The surface the binder covers is made of a helix, the neighboring strands and short adjoining loops on a CRM domain-containing protein from Betaproteobacteria.

Target sequence: MKSLSSAERRLLKARAHALRPVVTVGNQRLSASLLKEIETSLRAHDLIKIRVTGDDRDLRQAVLGEICNRTGASPVQHIGKILVVYRENTEPPAPAPKKRAVRKQPRRAKRSFQNT

Starting minibinder, 67 residues: QKVKDLSEEQKEAFYEWLREHLIQEGYYDPSFTVEQVKDFSEDDLELYYYYFKEYLREKGLQHILQQ

Modelled complex:
Amino acid sequence: MKSLSSAERRLLKARAHALRPVVTVGNQRLSASLLKEIETSLRAHDLIKIRVTGDDRDLRQAVLGEICNRTGASPVQHIGKILVVYRENTEPPAPAPKKRAVRKQPRRAKRSFQNT
Amino acid sequence: QKVKDLSEEQKEAFYEWLREHLIQEGYYDPSFTVEQVKDFSEDDLELYYYYFKEYLREKGLQHILQQ
């Protein structure tokens, strides 16, 4: 689990505001299949939002801790039934195809695995 | 202007908006209270205060935050 500075955490919280939950954890219980789904989402996105149903905040906090311990993700936020975790993508990048004319422009050319 | 610098009336307006916002977004059930909003961390309150200002601007209500 990587320790996040206050500035890093603040930026990640801002990025997370527009995200939709990728997974819902029912009855505050983290199953093996849900954990695998969370891992898959973290491979695709460095920042994900997770919904955890149930009224017990301490149990939701325990779920957050278990997710982070099991996936290596860092906890970013826990507000109500929403957890936000961050894991820097360490998977080697696939070789990028060479483009004929490479320029830096904001054109949403990146793969986007998080949709609003 | 930070949340701590707001008047009591301005804080109450912000806390009520935040309560309703979080219920509508599914973070909390309708039993969620303003008193629970007041227990949020300073960082979380400042984040949501930014979005409250956006909400007020969209509604033409920025004067609520003027001193």

All structures and binding effects described here are computed, and none is measured. Each variant is built on the best design so far and compared with it. Residues belong to the binder unless marked as the target's.

L47Y/Y51H, in helix 3, is predicted to be deleterious. Neither the starting design nor this variant settles into a reliable position on the target, so no contacts explain the difference.

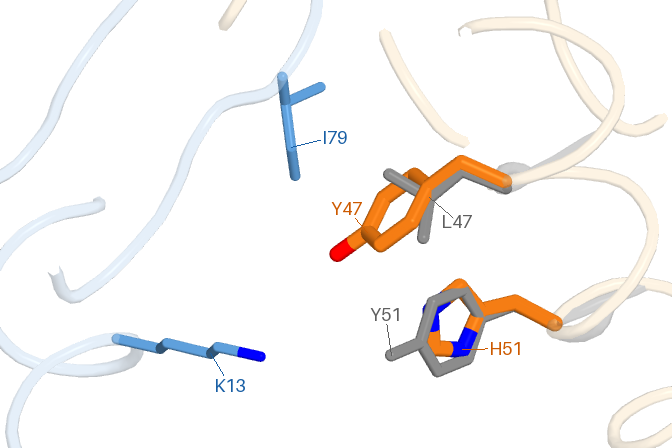
L47Y/Y51H near target K13 and I79, with the old binder laid onto the new pose, old side chains gray, new ones orange and target residues blue. The close-ups each come from a single predicted structure, whose polar contacts are dashed; the text follows the consensus of the predictions, so the two can differ.

Y28D/S41E, at two loop positions, is strongly favored by the calculation and is carried forward. The binder now has a defined pose, in which D28 forms a salt bridge with target K81 and E41 pairs with target R9 and K13. Matching acids to this basic surface plausibly anchors it, though neither mutation can be credited alone.

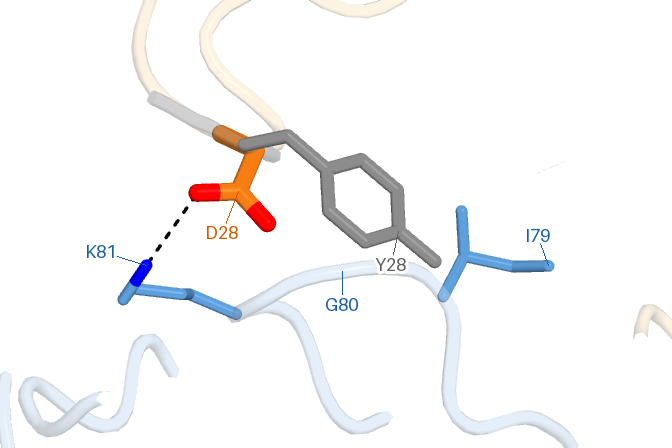
Y28D with target I79, G80 and K81.

Y50E, in helix 3, is predicted to be neutral and is not kept. Neither the tyrosine nor the glutamate makes lasting contact with the target.

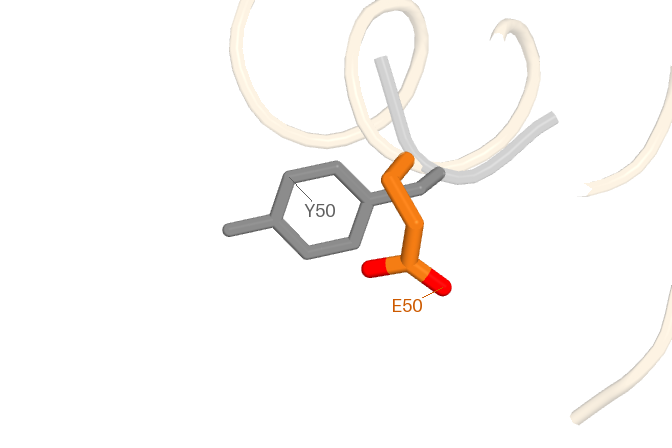
Y50E, with no target residue close enough to draw.

D28R/F40P/E41R gives much lower predicted affinity. The binder no longer docks reliably after losing three loop side chains: the two acids that paired with target K81, R9 and K13, and the ring that lay against target I79. Arginine probably repels those basic residues, and proline may also distort the loop.

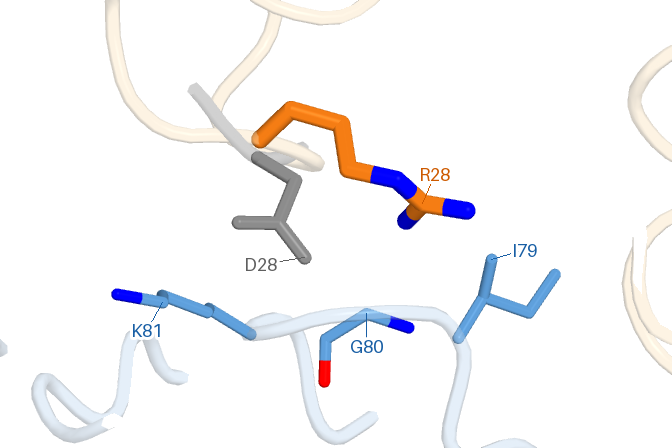
D28R with target I79, G80 and K81.

D39N, in helix 2, is predicted to be beneficial and joins the best design so far. It removes a negative charge, but neither side chain steadily touches the target, so the contacts leave the gain unexplained.

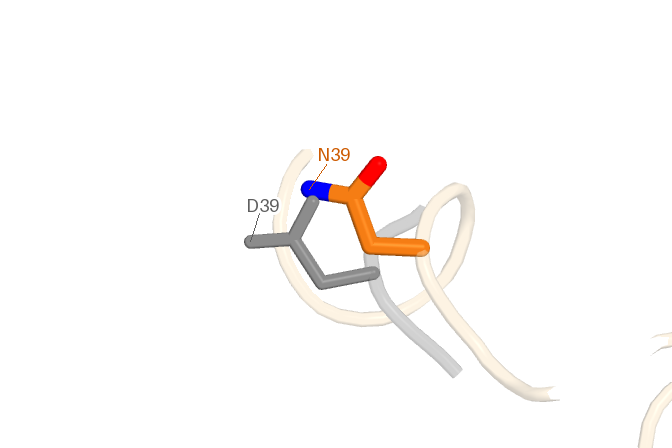
D39N, with no target residue within drawing range.

D28E is strongly disfavored by the calculation. The aspartate rests against target G80 and pairs with target K81. Glutamate stays against that glycine and hydrogen-bonds to its backbone, but the salt bridge disappears, as does the one from neighboring D29 to the same lysine. With the charge unchanged, one extra methylene seems enough to spoil the fit between the two loops.

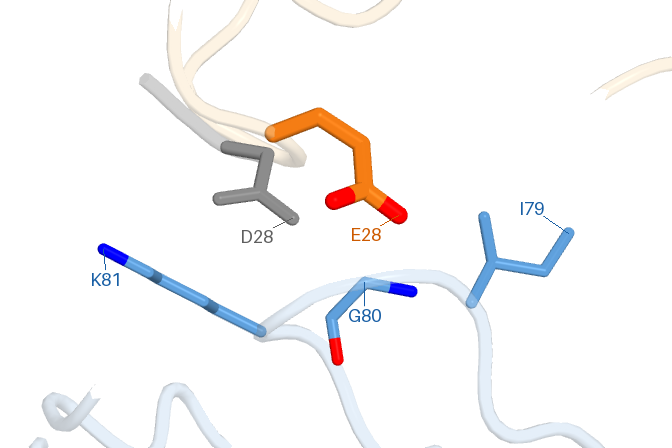
D28E beside target I79, G80 and K81.

K2Y/E25Y/S31D is predicted to be very damaging. None of the original residues holds a target contact. The new Y25, in helix 1, lies against target H17 and makes a backbone hydrogen bond to target K49. However, the binder shifts, Y27 loses its backbone hydrogen bond with target K81, and D28 leaves target G80 and K81. These losses probably outweigh the new contacts, including one between D29 and target K81, but the responsible mutation is not isolated.

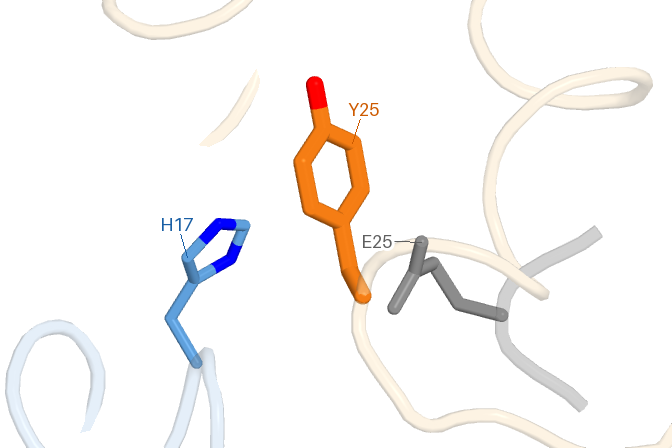
E25Y near target H17, with the old binder laid onto the new pose.

Y50E, now on the design containing N39, gives lower predicted affinity. Position 50 again has no persistent contact before or after, so the interface does not show why this result differs from the earlier one.

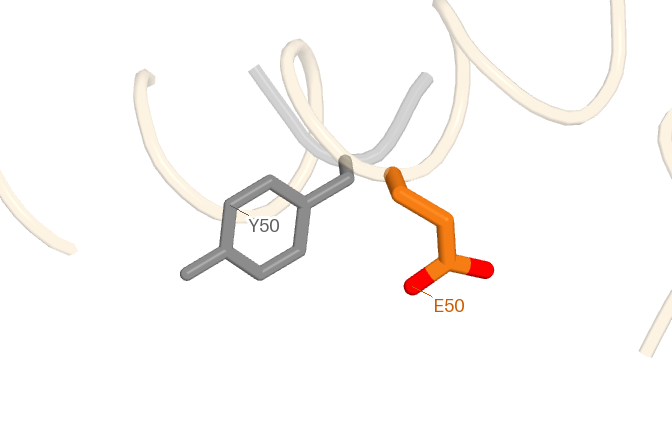
Y50E, with no target residue near enough to show.

L22R/D44G is predicted to be highly deleterious. L22, in helix 1, had leaned on target I79. D44, in helix 3, had touched the same isoleucine, formed a salt bridge with target K13 and hydrogen-bonded to target Q77. The variant has no dependable pose. A charge beside the isoleucine, the missing carboxylate and a helix loosened by glycine could each contribute.

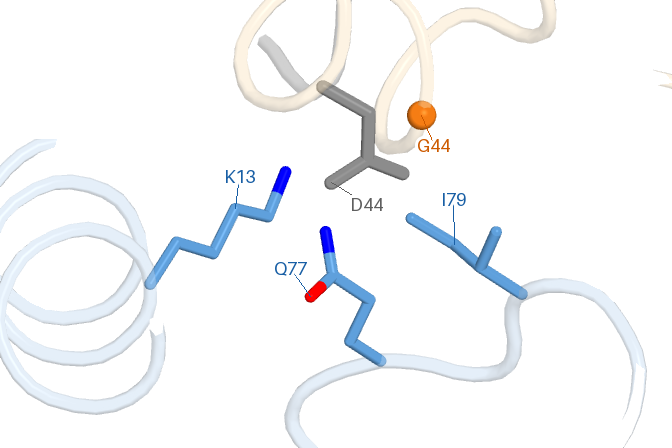
D44G with target K13, Q77 and I79.

E25Y/P30E/Y50E is predicted to be advantageous, and all three mutations are carried forward. Y25 settles against target H17, where E25 had no stable contact, while positions 30 and 50 remain out of contact. H21 and Y27 both gain hydrogen bonds to that histidine, and Y27 also presses against it. Meanwhile L22 leaves target I79, and D29 loses both its salt bridge with target K81 and an unfavorable approach to target D55. The cluster around the histidine may explain the gain, but E25Y also appeared in a strongly disfavored variant, so the credit belongs to the combination.

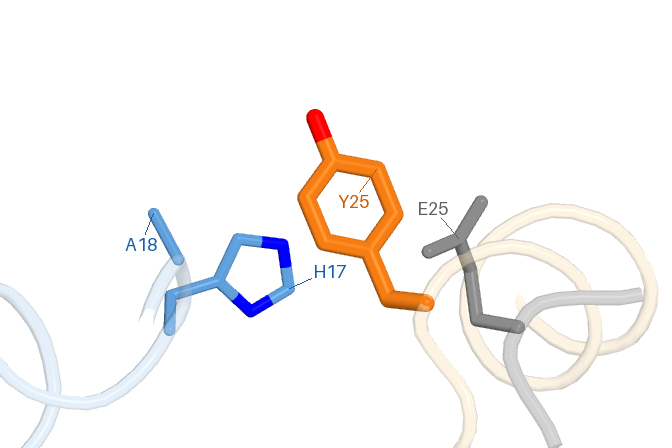
E25Y with target H17 and A18.

With Y27E, predicted affinity is far lower. This loop tyrosine had hydrogen-bonded to target H17 and K49, nestled among those residues and target I79 and I82, and paired its backbone with that of target K81. Glutamate only grazes target P21 and R51. The binder moves, breaking the H21 hydrogen bond and the D28 salt bridge, and new contacts with target K13 and G80 do not compensate. The site appears to need a large ring with a polar tip.

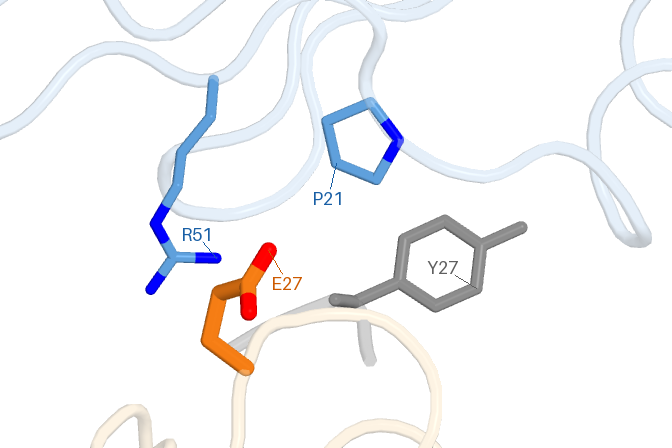
Y27E near target P21 and R51, with the old binder laid onto the new pose.

D44Q is predicted to be severely damaging. Aspartate had engaged target K13, Q77 and I79, whereas with glutamine the binder cannot be placed with confidence. Glutamine can still form hydrogen bonds, which suggests that the negative charge, the shorter reach or both matter here.

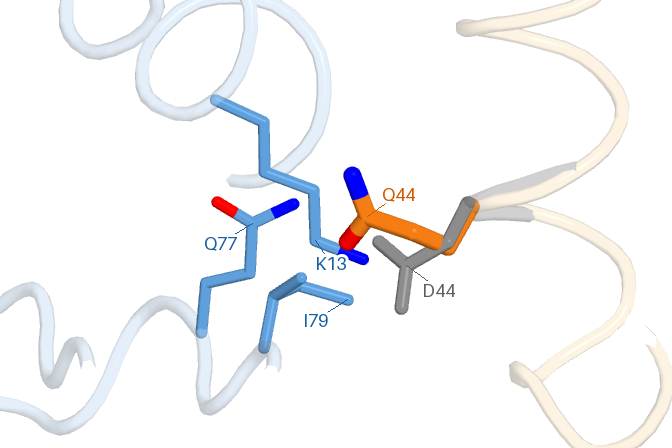
D44Q with target K13, Q77 and I79, the variant laid onto the earlier design's pose.

L47T/Y51N is heavily disfavored by the calculation. T47 keeps the leucine's contact with target K13 and adds target A14, but N51 only brushes target H17, against which the tyrosine had rested. E41 and D44 gain contacts with target K13 without rescuing the variant. Loss of the ring is a plausible cause, although threonine and asparagine may also destabilize helix 3.

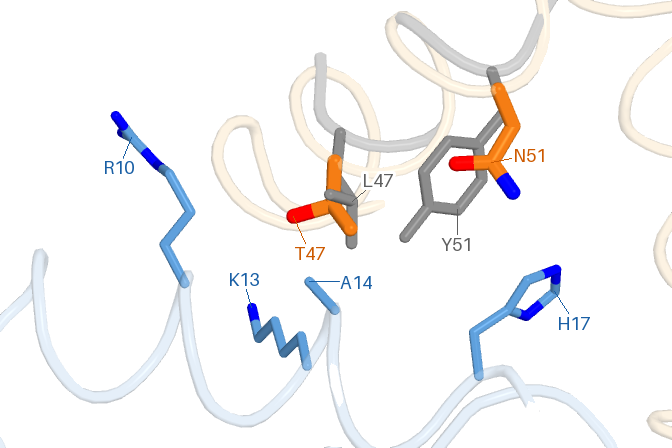
L47T/Y51N with target R10, K13, A14 and H17.

F32L/F40G/Y51E lowers predicted affinity sharply. Three aromatic residues go at once: F32, which skimmed target G80, F40 against target I79, and Y51 against target H17. No reliable pose remains. Lost nonpolar packing is a likely reason, but it cannot be assigned to one position.

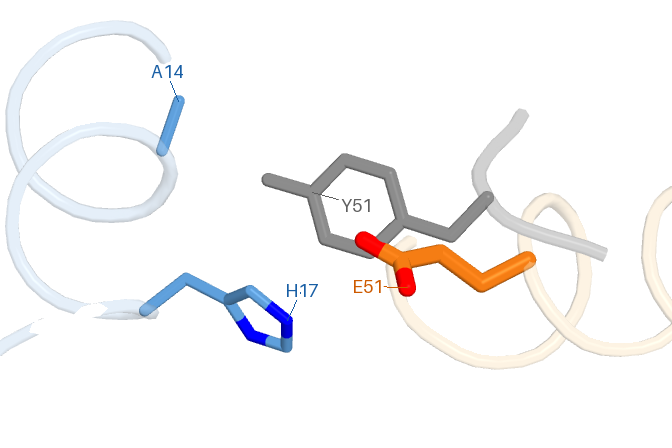
Y51E with target A14 and H17.

Y25M/Y27I/D28N is predicted to be strongly deleterious. It removes two rings from target H17, the hydroxyl that bonded to target H17 and K49, and the charge that paired with target K81. The binder has no well-defined placement, suggesting that general hydrophobic bulk and a neutral amide cannot together replace these specific contacts.

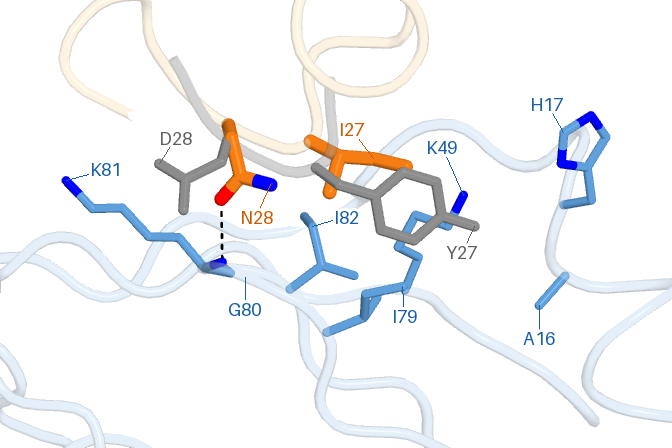
Y27I/D28N among target H17, K49, I79, G80, K81 and I82.

H21M/D43E is strongly disfavored by the calculation. In helix 1, methionine trades the hydrogen bond to target H17 for simple packing. In helix 3, E43 loses the aspartate's faint contact with target K13. The pose changes, with Y48 leaving target H17 and joining L22 against target I79. The hydrogen bond may help orient the binder, though its loss is not separated from the effect of D43E.

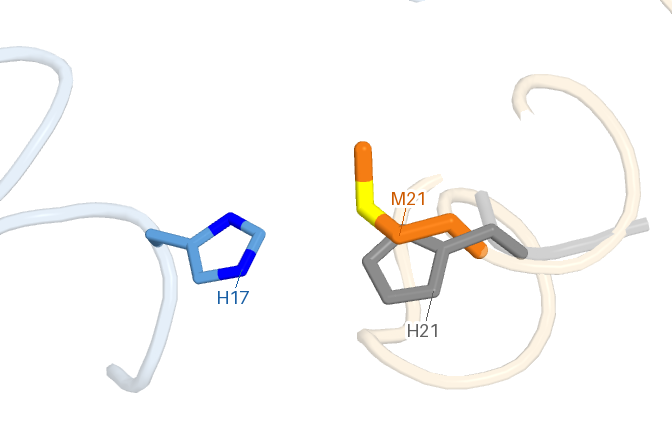
H21M beside target H17.

The best design overall carries E25Y/Y28D/P30E/D39N/S41E/Y50E. Its predicted affinity is far higher than that of the starting design, and its interface is modelled with confidence.

Final sequence: QKVKDLSEEQKEAFYEWLREHLIQYGYDDESFTVEQVKNFEEDDLELYYEYFKEYLREKGLQHILQQ

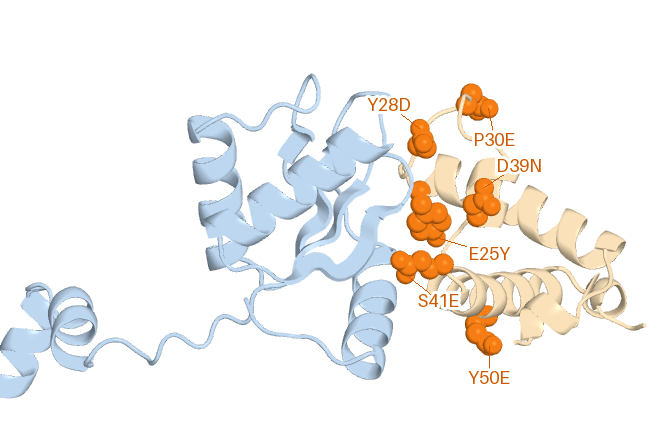
The whole final complex, with the target pale blue, the binder pale orange and side chains that differ from the start as orange spheres.

On this target, the predictions favor a tyrosine at binder position 27, fitted among target H17, K49, I79 and I82. They also favor two short acids: D28 for target K81, and D44 for target K13 and Q77. Single mutations support all three choices.

The other preferences rest on combined mutations and are less certain. They are aromatic rings at positions 25 and 51 and a hydrogen-bonding histidine at 21 around target H17, a phenylalanine at 40 against target I79, and a leucine at 47 along target K13. Y48 contacts target H17 and Q77, and the G26 backbone bonds to target R51, but neither position is varied. E41 arrives with a large predicted gain, although its salt bridges do not persist in the final model.

The predictions argue against lengthening D28, replacing D44 with a neutral residue, facing the target's lysines and arginines with positive charge, and stripping the rings from around target H17 and I79.